Engineer: What is the target?

Analyst: It is a bacterial MOSC domain-containing protein, possibly just one domain of it. The site combines helical surface with several loops and a little strand, and it carries many basic side chains.

Engineer: The target's sequence is: MRSLADLDAHLDNVRAAPRDSGTIELIVLRTSVGERAVVDEAELDIERGVVGDRWITSRSRHTPDGSPHPDQQLTLMSVRSAGAITERDRWPLAGDQLYVDLDLSQENLPIGTQLLLGEALVEISALPHLGCAKFTERFGSDATKWVNGDVGKLLRLRGVNARIVRGGVVRRGDTLRRPG

The starting design, a 75-residue minibinder, is: MLTLEEFIELFEKKEIKDYNDFILKIREVDDEEFRKEYDEFDDEYDAEDFEDLVEFLEEYMEKHPGGKKKKKKKK

Predicted starting complex, target first:
Amino acid sequence: MRSLADLDAHLDNVRAAPRDSGTIELIVLRTSVGERAVVDEAELDIERGVVGDRWITSRSRHTPDGSPHPDQQLTLMSVRSAGAITERDRWPLAGDQLYVDLDLSQENLPIGTQLLLGEALVEISALPHLGCAKFTERFGSDATKWVNGDVGKLLRLRGVNARIVRGGVVRRGDTLRRPG
Amino acid sequence: MLTLEEFIELFEKKEIKDYNDFILKIREVDDEEFRKEYDEFDDEYDAEDFEDLVEFLEEYMEKHPGGKKKKKKKK
Repeated sequence: MRSLADLDAHLDNVRAAPRDSGTIELIVLRTSVGERAVVDEAELDIERGVVGDRWITSRSRHTPDGSPHPDQQLTLMSVRSAGAITERDRWPLAGDQLYVDLDLSQENLPIGTQLLLGEALVEISALPHLGCAKFTERFGSDATKWVNGDVGKLLRLRGVNARIVRGGVVRRGDTLRRPG
Repeated sequence: MLTLEEFIELFEKKEIKDYNDFILKIREVDDEEFRKEYDEFDDEYDAEDFEDLVEFLEEYMEKHPGGKKKKKKKK
């Protein structure tokens, strides 16, 4: 487990990520509780979320009937942040669907920013994405302090929640960028 | 390491201040049944703010009053 000082040494590399056009480097589905599948492509659907991911069976305090929160349909995590925390073969344990090389900071991608992911379109949602108890168990308390601290929140070191605005298939290696 | 009673006492005293503090403290709770219930909540809800965690714990305390000391009425 890396110390907070070792993690902080990676901040310049995280900040140096592309700001405008990035790459989808890994796609992971949460196929059931505690299970992960690394896939080469996934369908994004406005109603079902990332198809095959268990978001569709989740519950939310933020919806009137406890149904899955549309603003949590998928998460993006910086590969530079994930790489600072752990080795690539352990990234799926974080629980994100898309591991990307793009500057995910609040400055670069304010809430409401839309991104083209291949043919799909997503929107950065307001719901914060933070290191939880399972994240801490998997990666240690210093990793949680790093991602949940003030700098970690501004840079979105844990990642960012998004909603699907237009469906489509995303593939490993696809570009993600703002439309236009 | 915290007992469940100690963790609940910290919560009732408002000594668990935010999401991060809750997350770091709950890891220290040495109570198998509580940890199982928290893990199930976490798996089901993808909870990402402090209010979700507070609500979980308040609901747990209502269902398990033996883990919570009853406040005495003042005369």

How does it sit on that site?

Analyst: All structures and outcomes here come from computation, not from experiment. The binder's second helix lies against the target's Leu130 to Asn148 region. Its third helix, the following loop and its fourth helix bring acidic side chains to the target's Arg30, Arg59, Arg61 and Lys134. Each step makes substitutions in the current lead, initially this design, and is compared with it.

Engineer: What happens with Arg27 to Lys together with Glu44 to Val?

Analyst: The pair ranks far worse. Arg27, in the second helix, rested on the target's Thr136. Glu44, in the third, packed against the target's Arg59, with a salt bridge and a hydrogen bond between their backbones. The variant has no reliable pose. Valine's branching near the backbone may suit a helix poorly, but neither substitution can be blamed alone.

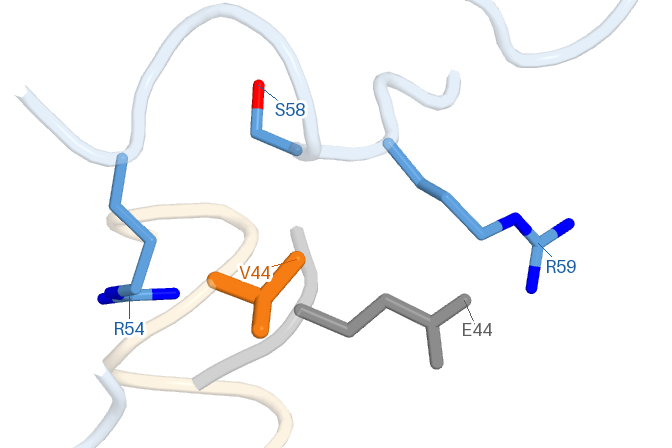
Glu44 to Val beside the target's Arg54, Ser58 and Arg59, with the old side chain gray, the new one orange and target residues blue. These views use one predicted model apiece and draw its polar contacts as dashes; the text follows the consensus of the predictions, so the two can differ.

Engineer: And Tyr19 to His?

Analyst: Computed binding goes down. Tyr19, in the second helix, lay against the target's Leu130 and Cys132, and with histidine the binder's placement becomes uncertain. A smaller, more polar ring probably covers that nonpolar patch less well.

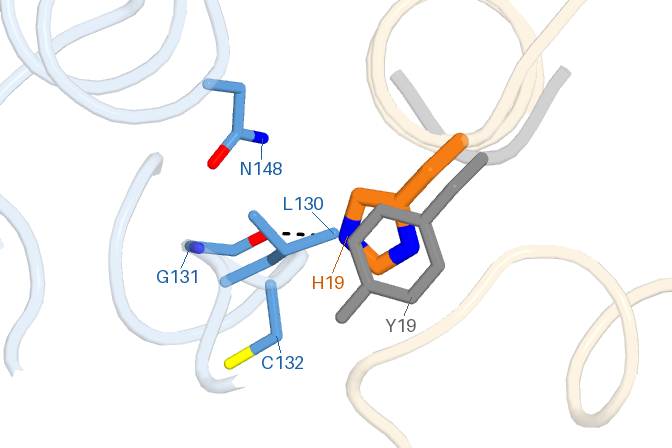
Tyr19 to His near the target's Leu130, Gly131, Cys132 and Asn148.

Engineer: How does its neighbor fare, with Asn20 to Met?

Analyst: That variant is less likely to bind, by the model. Asn20 packed against the target's Asn148 and hydrogen-bonded to it. Methionine has no amide to offer this polar partner, which may be why no dependable pose emerges.

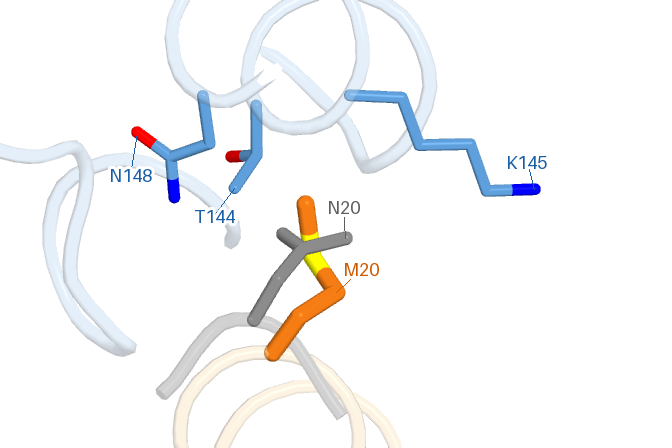
Asn20 to Met with the target's Thr144, Lys145 and Asn148.

Engineer: What about Asp39 to Lys?

Analyst: It is predicted to diminish binding sharply. Asp39, in the third helix, only grazed the target's Lys134, yet the variant cannot be placed with confidence. Reversing the charge beside a lysine plausibly brings repulsion, so even a marginal contact may constrain the chemistry. The starting design remains the current lead.

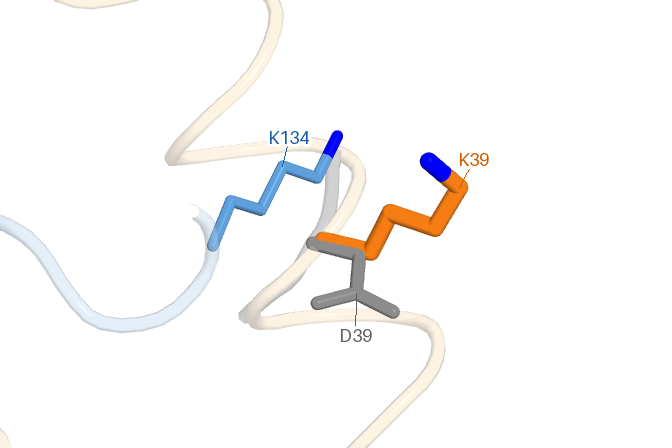
Asp39 to Lys near the target's Lys134, with the variant laid onto the earlier design's pose.

Engineer: What comes of Ile23 to Val with Asp42 to Glu?

Analyst: Together they are predicted to bind far better, and both enter the current lead. Val23, in the second helix, keeps isoleucine's packing on the target's Cys132 and Ala133. In the third helix, Asp42 only brushed the target's Cys132 and Lys134, whereas Glu42 packs on Cys132 and Ala133 and hydrogen-bonds to the backbone of Ala133 and Lys134. The binder's Arg27 also gains contact with Ala133, and its Asp39 gains a backbone hydrogen bond with Lys134. Glutamate's extra methylene seems to supply the reach, though the credit belongs to the pair.

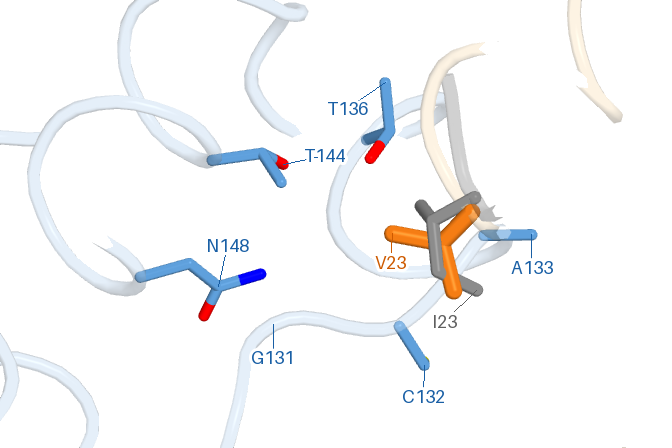
Ile23 to Val among the target's Gly131, Cys132, Ala133, Thr136, Thr144 and Asn148.

Engineer: What does Tyr19 to Phe do?

Analyst: Computed binding drops steeply. Phenylalanine still touches the target's Leu130 but loses Cys132, and the binder's Glu48 loses its hydrogen bonds to the target's Gln72 and Asn161. Only the hydroxyl is missing, so it may help seat the ring, although no hydrogen bond from it is evident.

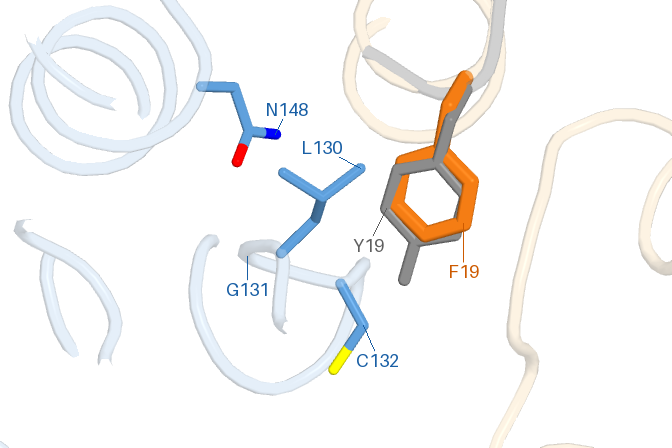
Tyr19 to Phe beside the target's Leu130, Gly131, Cys132 and Asn148.

Engineer: And the binder's Glu59 to Asp?

Analyst: It ranks about the same. From the fourth helix, either acid forms a salt bridge with the target's Arg61, whose flexible side chain can presumably accommodate both lengths. The current lead keeps glutamate.

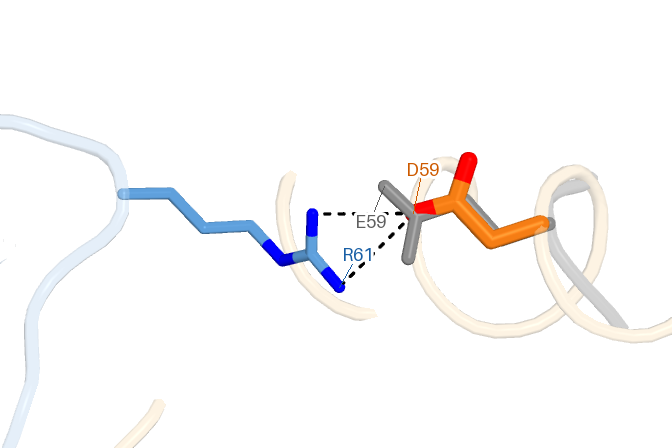
The binder's Glu59 to Asp opposite the target's Arg61.

Engineer: How about Tyr19 to Leu?

Analyst: The model makes that variant much less likely to bind. Tyrosine's packing on the target's Leu130 and Cys132 gives way to an uncertain pose. With histidine, phenylalanine and leucine all falling short, neither a ring nor hydrophobicity seems sufficient. Tyrosine's full length and polar tip may both matter.

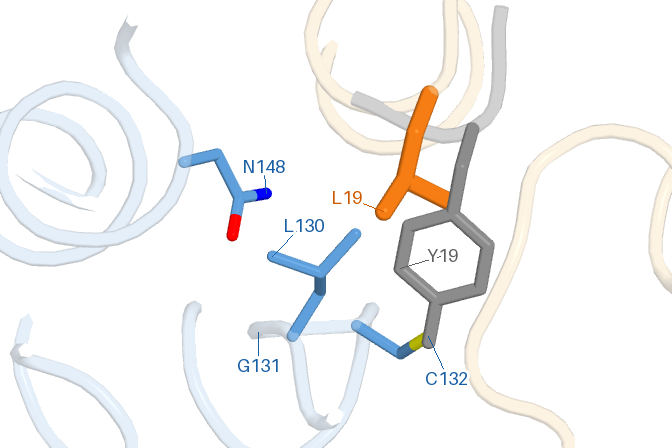
Tyr19 to Leu near the target's Leu130, Gly131, Cys132 and Asn148.

Engineer: Where does Asn20 to Gln land?

Analyst: Predicted binding is essentially unchanged, and asparagine stays. Glutamine gives up the hydrogen bond to the target's Asn148 but packs against both Asn148 and Lys145. That bond therefore looks replaceable. Given the methionine result, a polar amide may matter more than the exact contact.

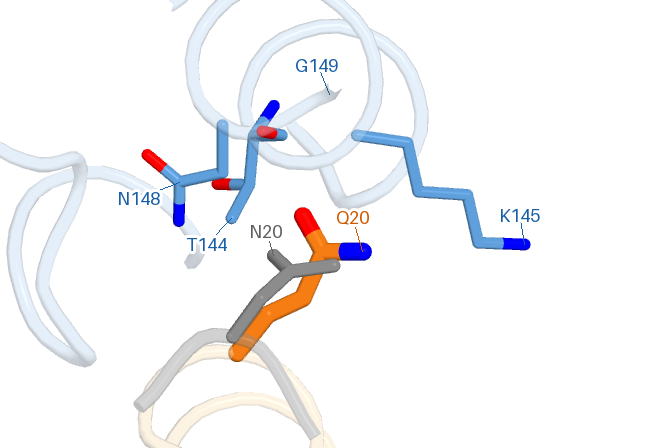
Asn20 to Gln with the target's Thr144, Lys145, Asn148 and Gly149.

Engineer: What is the effect of Glu48 to Pro?

Analyst: It ranks worse. From the loop after the third helix, Glu48 packed on the target's His129 and hydrogen-bonded to Gln72, His129, Asn161 and the backbone of Leu130. Proline makes no lasting contact, probably because it lacks both the reach and the carboxylate. The binder's Tyr19 also slips off the target's Cys132, and its Glu55 stops packing on Arg61.

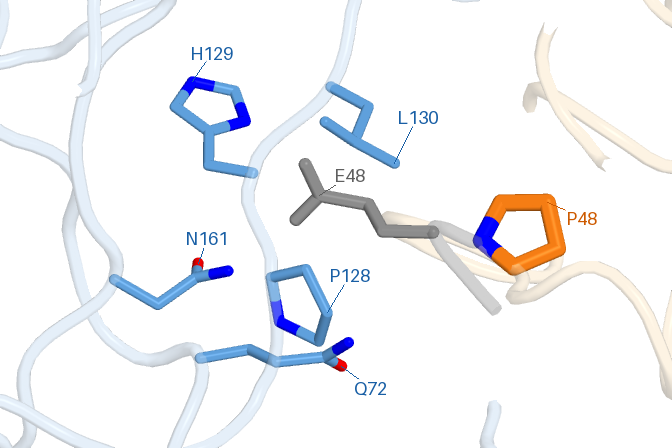
Glu48 to Pro beside the target's Gln72, Pro128, His129, Leu130 and Asn161.

Engineer: And Tyr38 to Asp?

Analyst: The prediction is for much weaker binding. Tyr38, in the third helix, covered the target's Ala133, and the variant has no trustworthy pose. A short, charged side chain is likely a poor replacement for a broad ring over a methyl group.

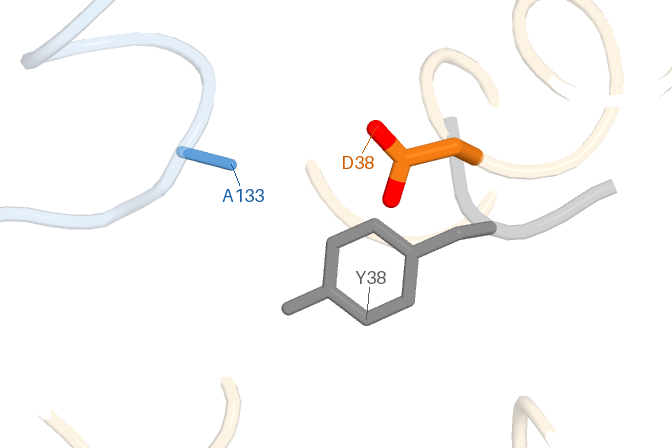
Tyr38 to Asp next to the target's Ala133.

Engineer: What follows from Leu24 to Pro?

Analyst: Computed binding falls a long way. Leu24 nestled against the target's Ser141, Thr144 and Lys145, and with proline the model settles on no clear pose. Proline removes leucine's bulk and the backbone NH that a helix relies on, so it may disrupt the second helix as well as the contact.

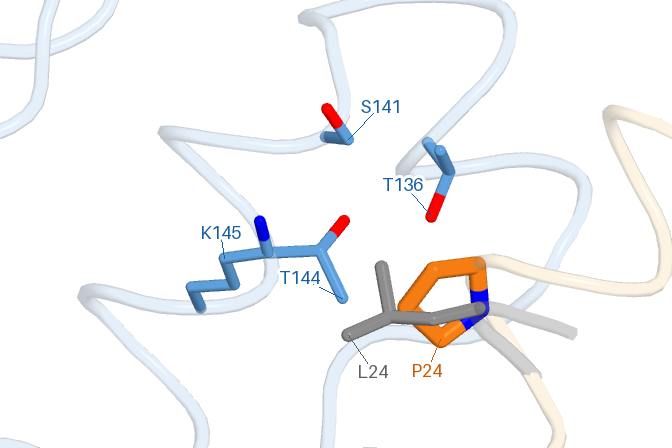
Leu24 to Pro facing the target's Thr136, Ser141, Thr144 and Lys145.

Engineer: How do Asp43 to Asn and Asp52 to Glu do together?

Analyst: They rank far worse. In the third helix, Asn43 retains aspartate's packing on the target's Val33 and its backbone hydrogen bond with Arg54, but the salt bridge to Lys134 becomes a neutral hydrogen bond. In the fourth helix, Glu52 preserves aspartate's packing and hydrogen bond with the target's His62 but leaves Arg61.

Elsewhere, the binder's Tyr45 gains a hydrogen bond to the target's Arg59, while the contacts of Tyr19 with Cys132, Asp39 with Lys134 and Glu42 with Ala133 are lost. The missing charge is a plausible cause, but this step cannot separate the substitutions.

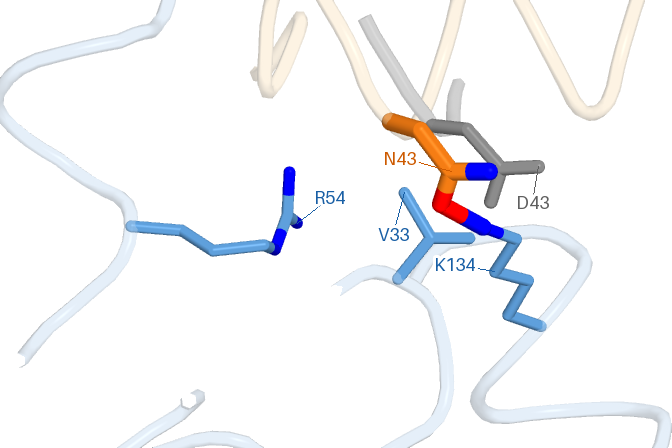
Asp43 to Asn with the target's Val33, Arg54 and Lys134.

Engineer: What about Val23 to Ala with Glu42 to Leu?

Analyst: This combination is predicted to weaken binding greatly. Both original residues packed on the target's Cys132 and Ala133, and Glu42 also hydrogen-bonded to the backbone of Ala133 and Lys134. The variant's placement is unreliable. Alanine offers less packing surface and leucine's side chain cannot accept hydrogen bonds, so either or both could be responsible.

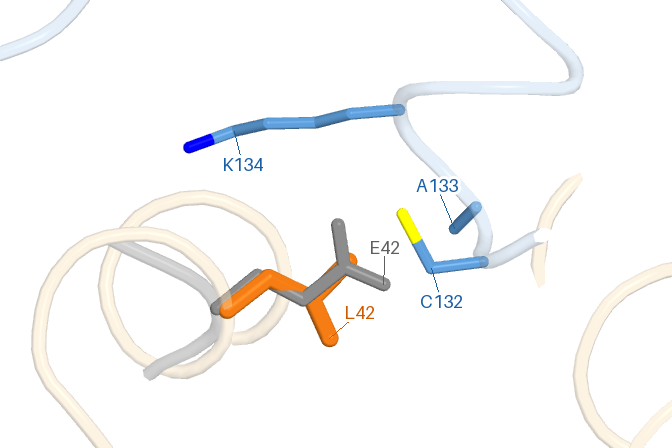
Glu42 to Leu near the target's Cys132, Ala133 and Lys134, with the variant laid onto the earlier design's pose.

Engineer: And the binder's Glu59 to Phe?

Analyst: By the model, it is far less likely to bind. Phenylalanine cannot form the salt bridge to the target's Arg61, and no convincing pose remains. Since aspartate is tolerated, negative charge looks like the useful property, though the ring's bulk may also interfere.

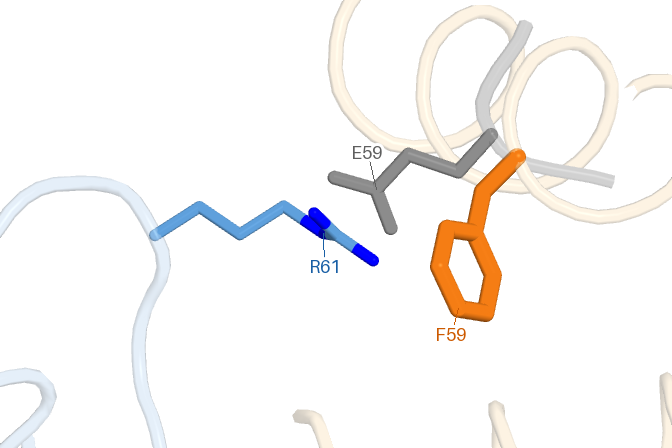
The binder's Glu59 to Phe opposite the target's Arg61.

Engineer: What does Glu44 to Leu give?

Analyst: It is predicted to boost binding, and Leu44 joins the current lead. Glu44's salt bridge to the target's Arg59 was already absent going into this step. Leucine maintains the packing on Arg59 and the hydrogen bond between backbones, while the binder's Asp39 loses its backbone bond with the target's Lys134.

No new contact explains the gain. Leucine may suit the nonpolar stem of arginine, and it favors helices more than valine, which appears here only in a double substitution.

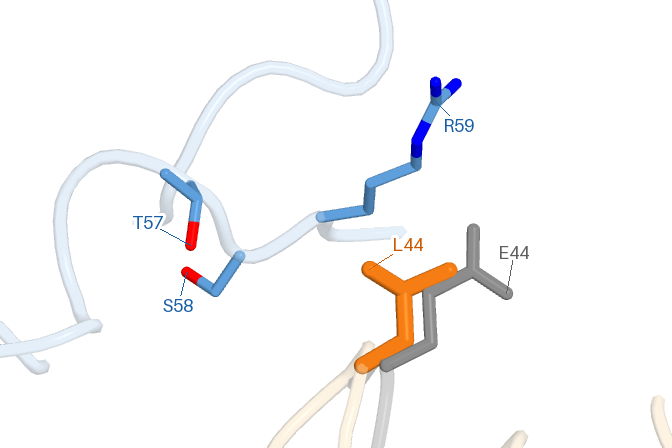
Glu44 to Leu beside the target's Thr57, Ser58 and Arg59.

Engineer: How does Arg27 to Val turn out?

Analyst: Computed binding goes up, and this variant becomes the current lead. Valine keeps arginine's packing on the target's Ala133 and Thr136 but no longer reaches Glu137. The binder's Arg35 now forms a salt bridge with Glu137, while Glu42 gains one with the target's Lys134 and Asp39 recovers its backbone bond there.

In exchange, the binder's Val23 leaves Ala133, and Glu48 loses its bonds to Gln72 and Asn161. A compact nonpolar side chain may fit these small target residues well and let nearby charges pair differently.

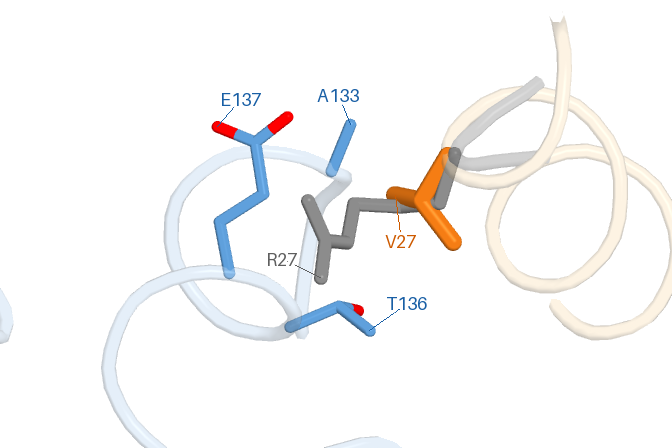
Arg27 to Val with the target's Ala133, Thr136 and Glu137.

Engineer: Which design is best overall?

Analyst: That one, carrying Ile23 to Val, Arg27 to Val, Asp42 to Glu and Glu44 to Leu. It ranks far better than the starting design, and its interface is predicted with confidence.

Its sequence is: MLTLEEFIELFEKKEIKDYNDFVLKIVEVDDEEFRKEYDEFEDLYDAEDFEDLVEFLEEYMEKHPGGKKKKKKKK

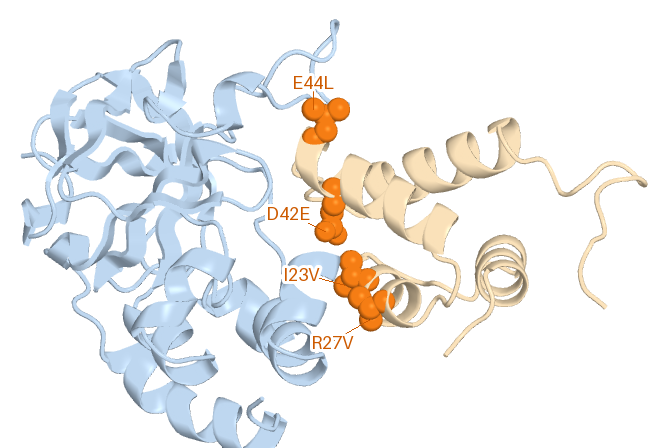
The whole final complex, with the target pale blue, the binder pale orange and side chains that differ from the start as orange spheres.

Engineer: So what does this target want from a binder?

Analyst: The predictions favor close packing along the target's Leu130 to Asn148 region. On the binder, that means tyrosine at 19 and 38, an amide at 20, leucine at 24, and valine at 23 and 27. Glu42 reaches the backbone of the target's Ala133 and Lys134, although its benefit is seen only together with Val23. Leucine at 44 suits the target's Arg59, with Tyr45 packing alongside.

Around that packing, the predictions favor acids: the binder's Asp39 and Asp43 near the target's Lys134, Glu48 at His129, and either acid at binder position 59 facing Arg61. The binder's Asp46, Asp49, Asp52 and Glu55 add contacts with the target's Arg30, His62 and Arg61, though none is varied on its own.

They argue against a positive charge at binder position 39, proline at 24 or 48, methionine at 20, aspartate at 38, phenylalanine at 59, and even close substitutes for Tyr19.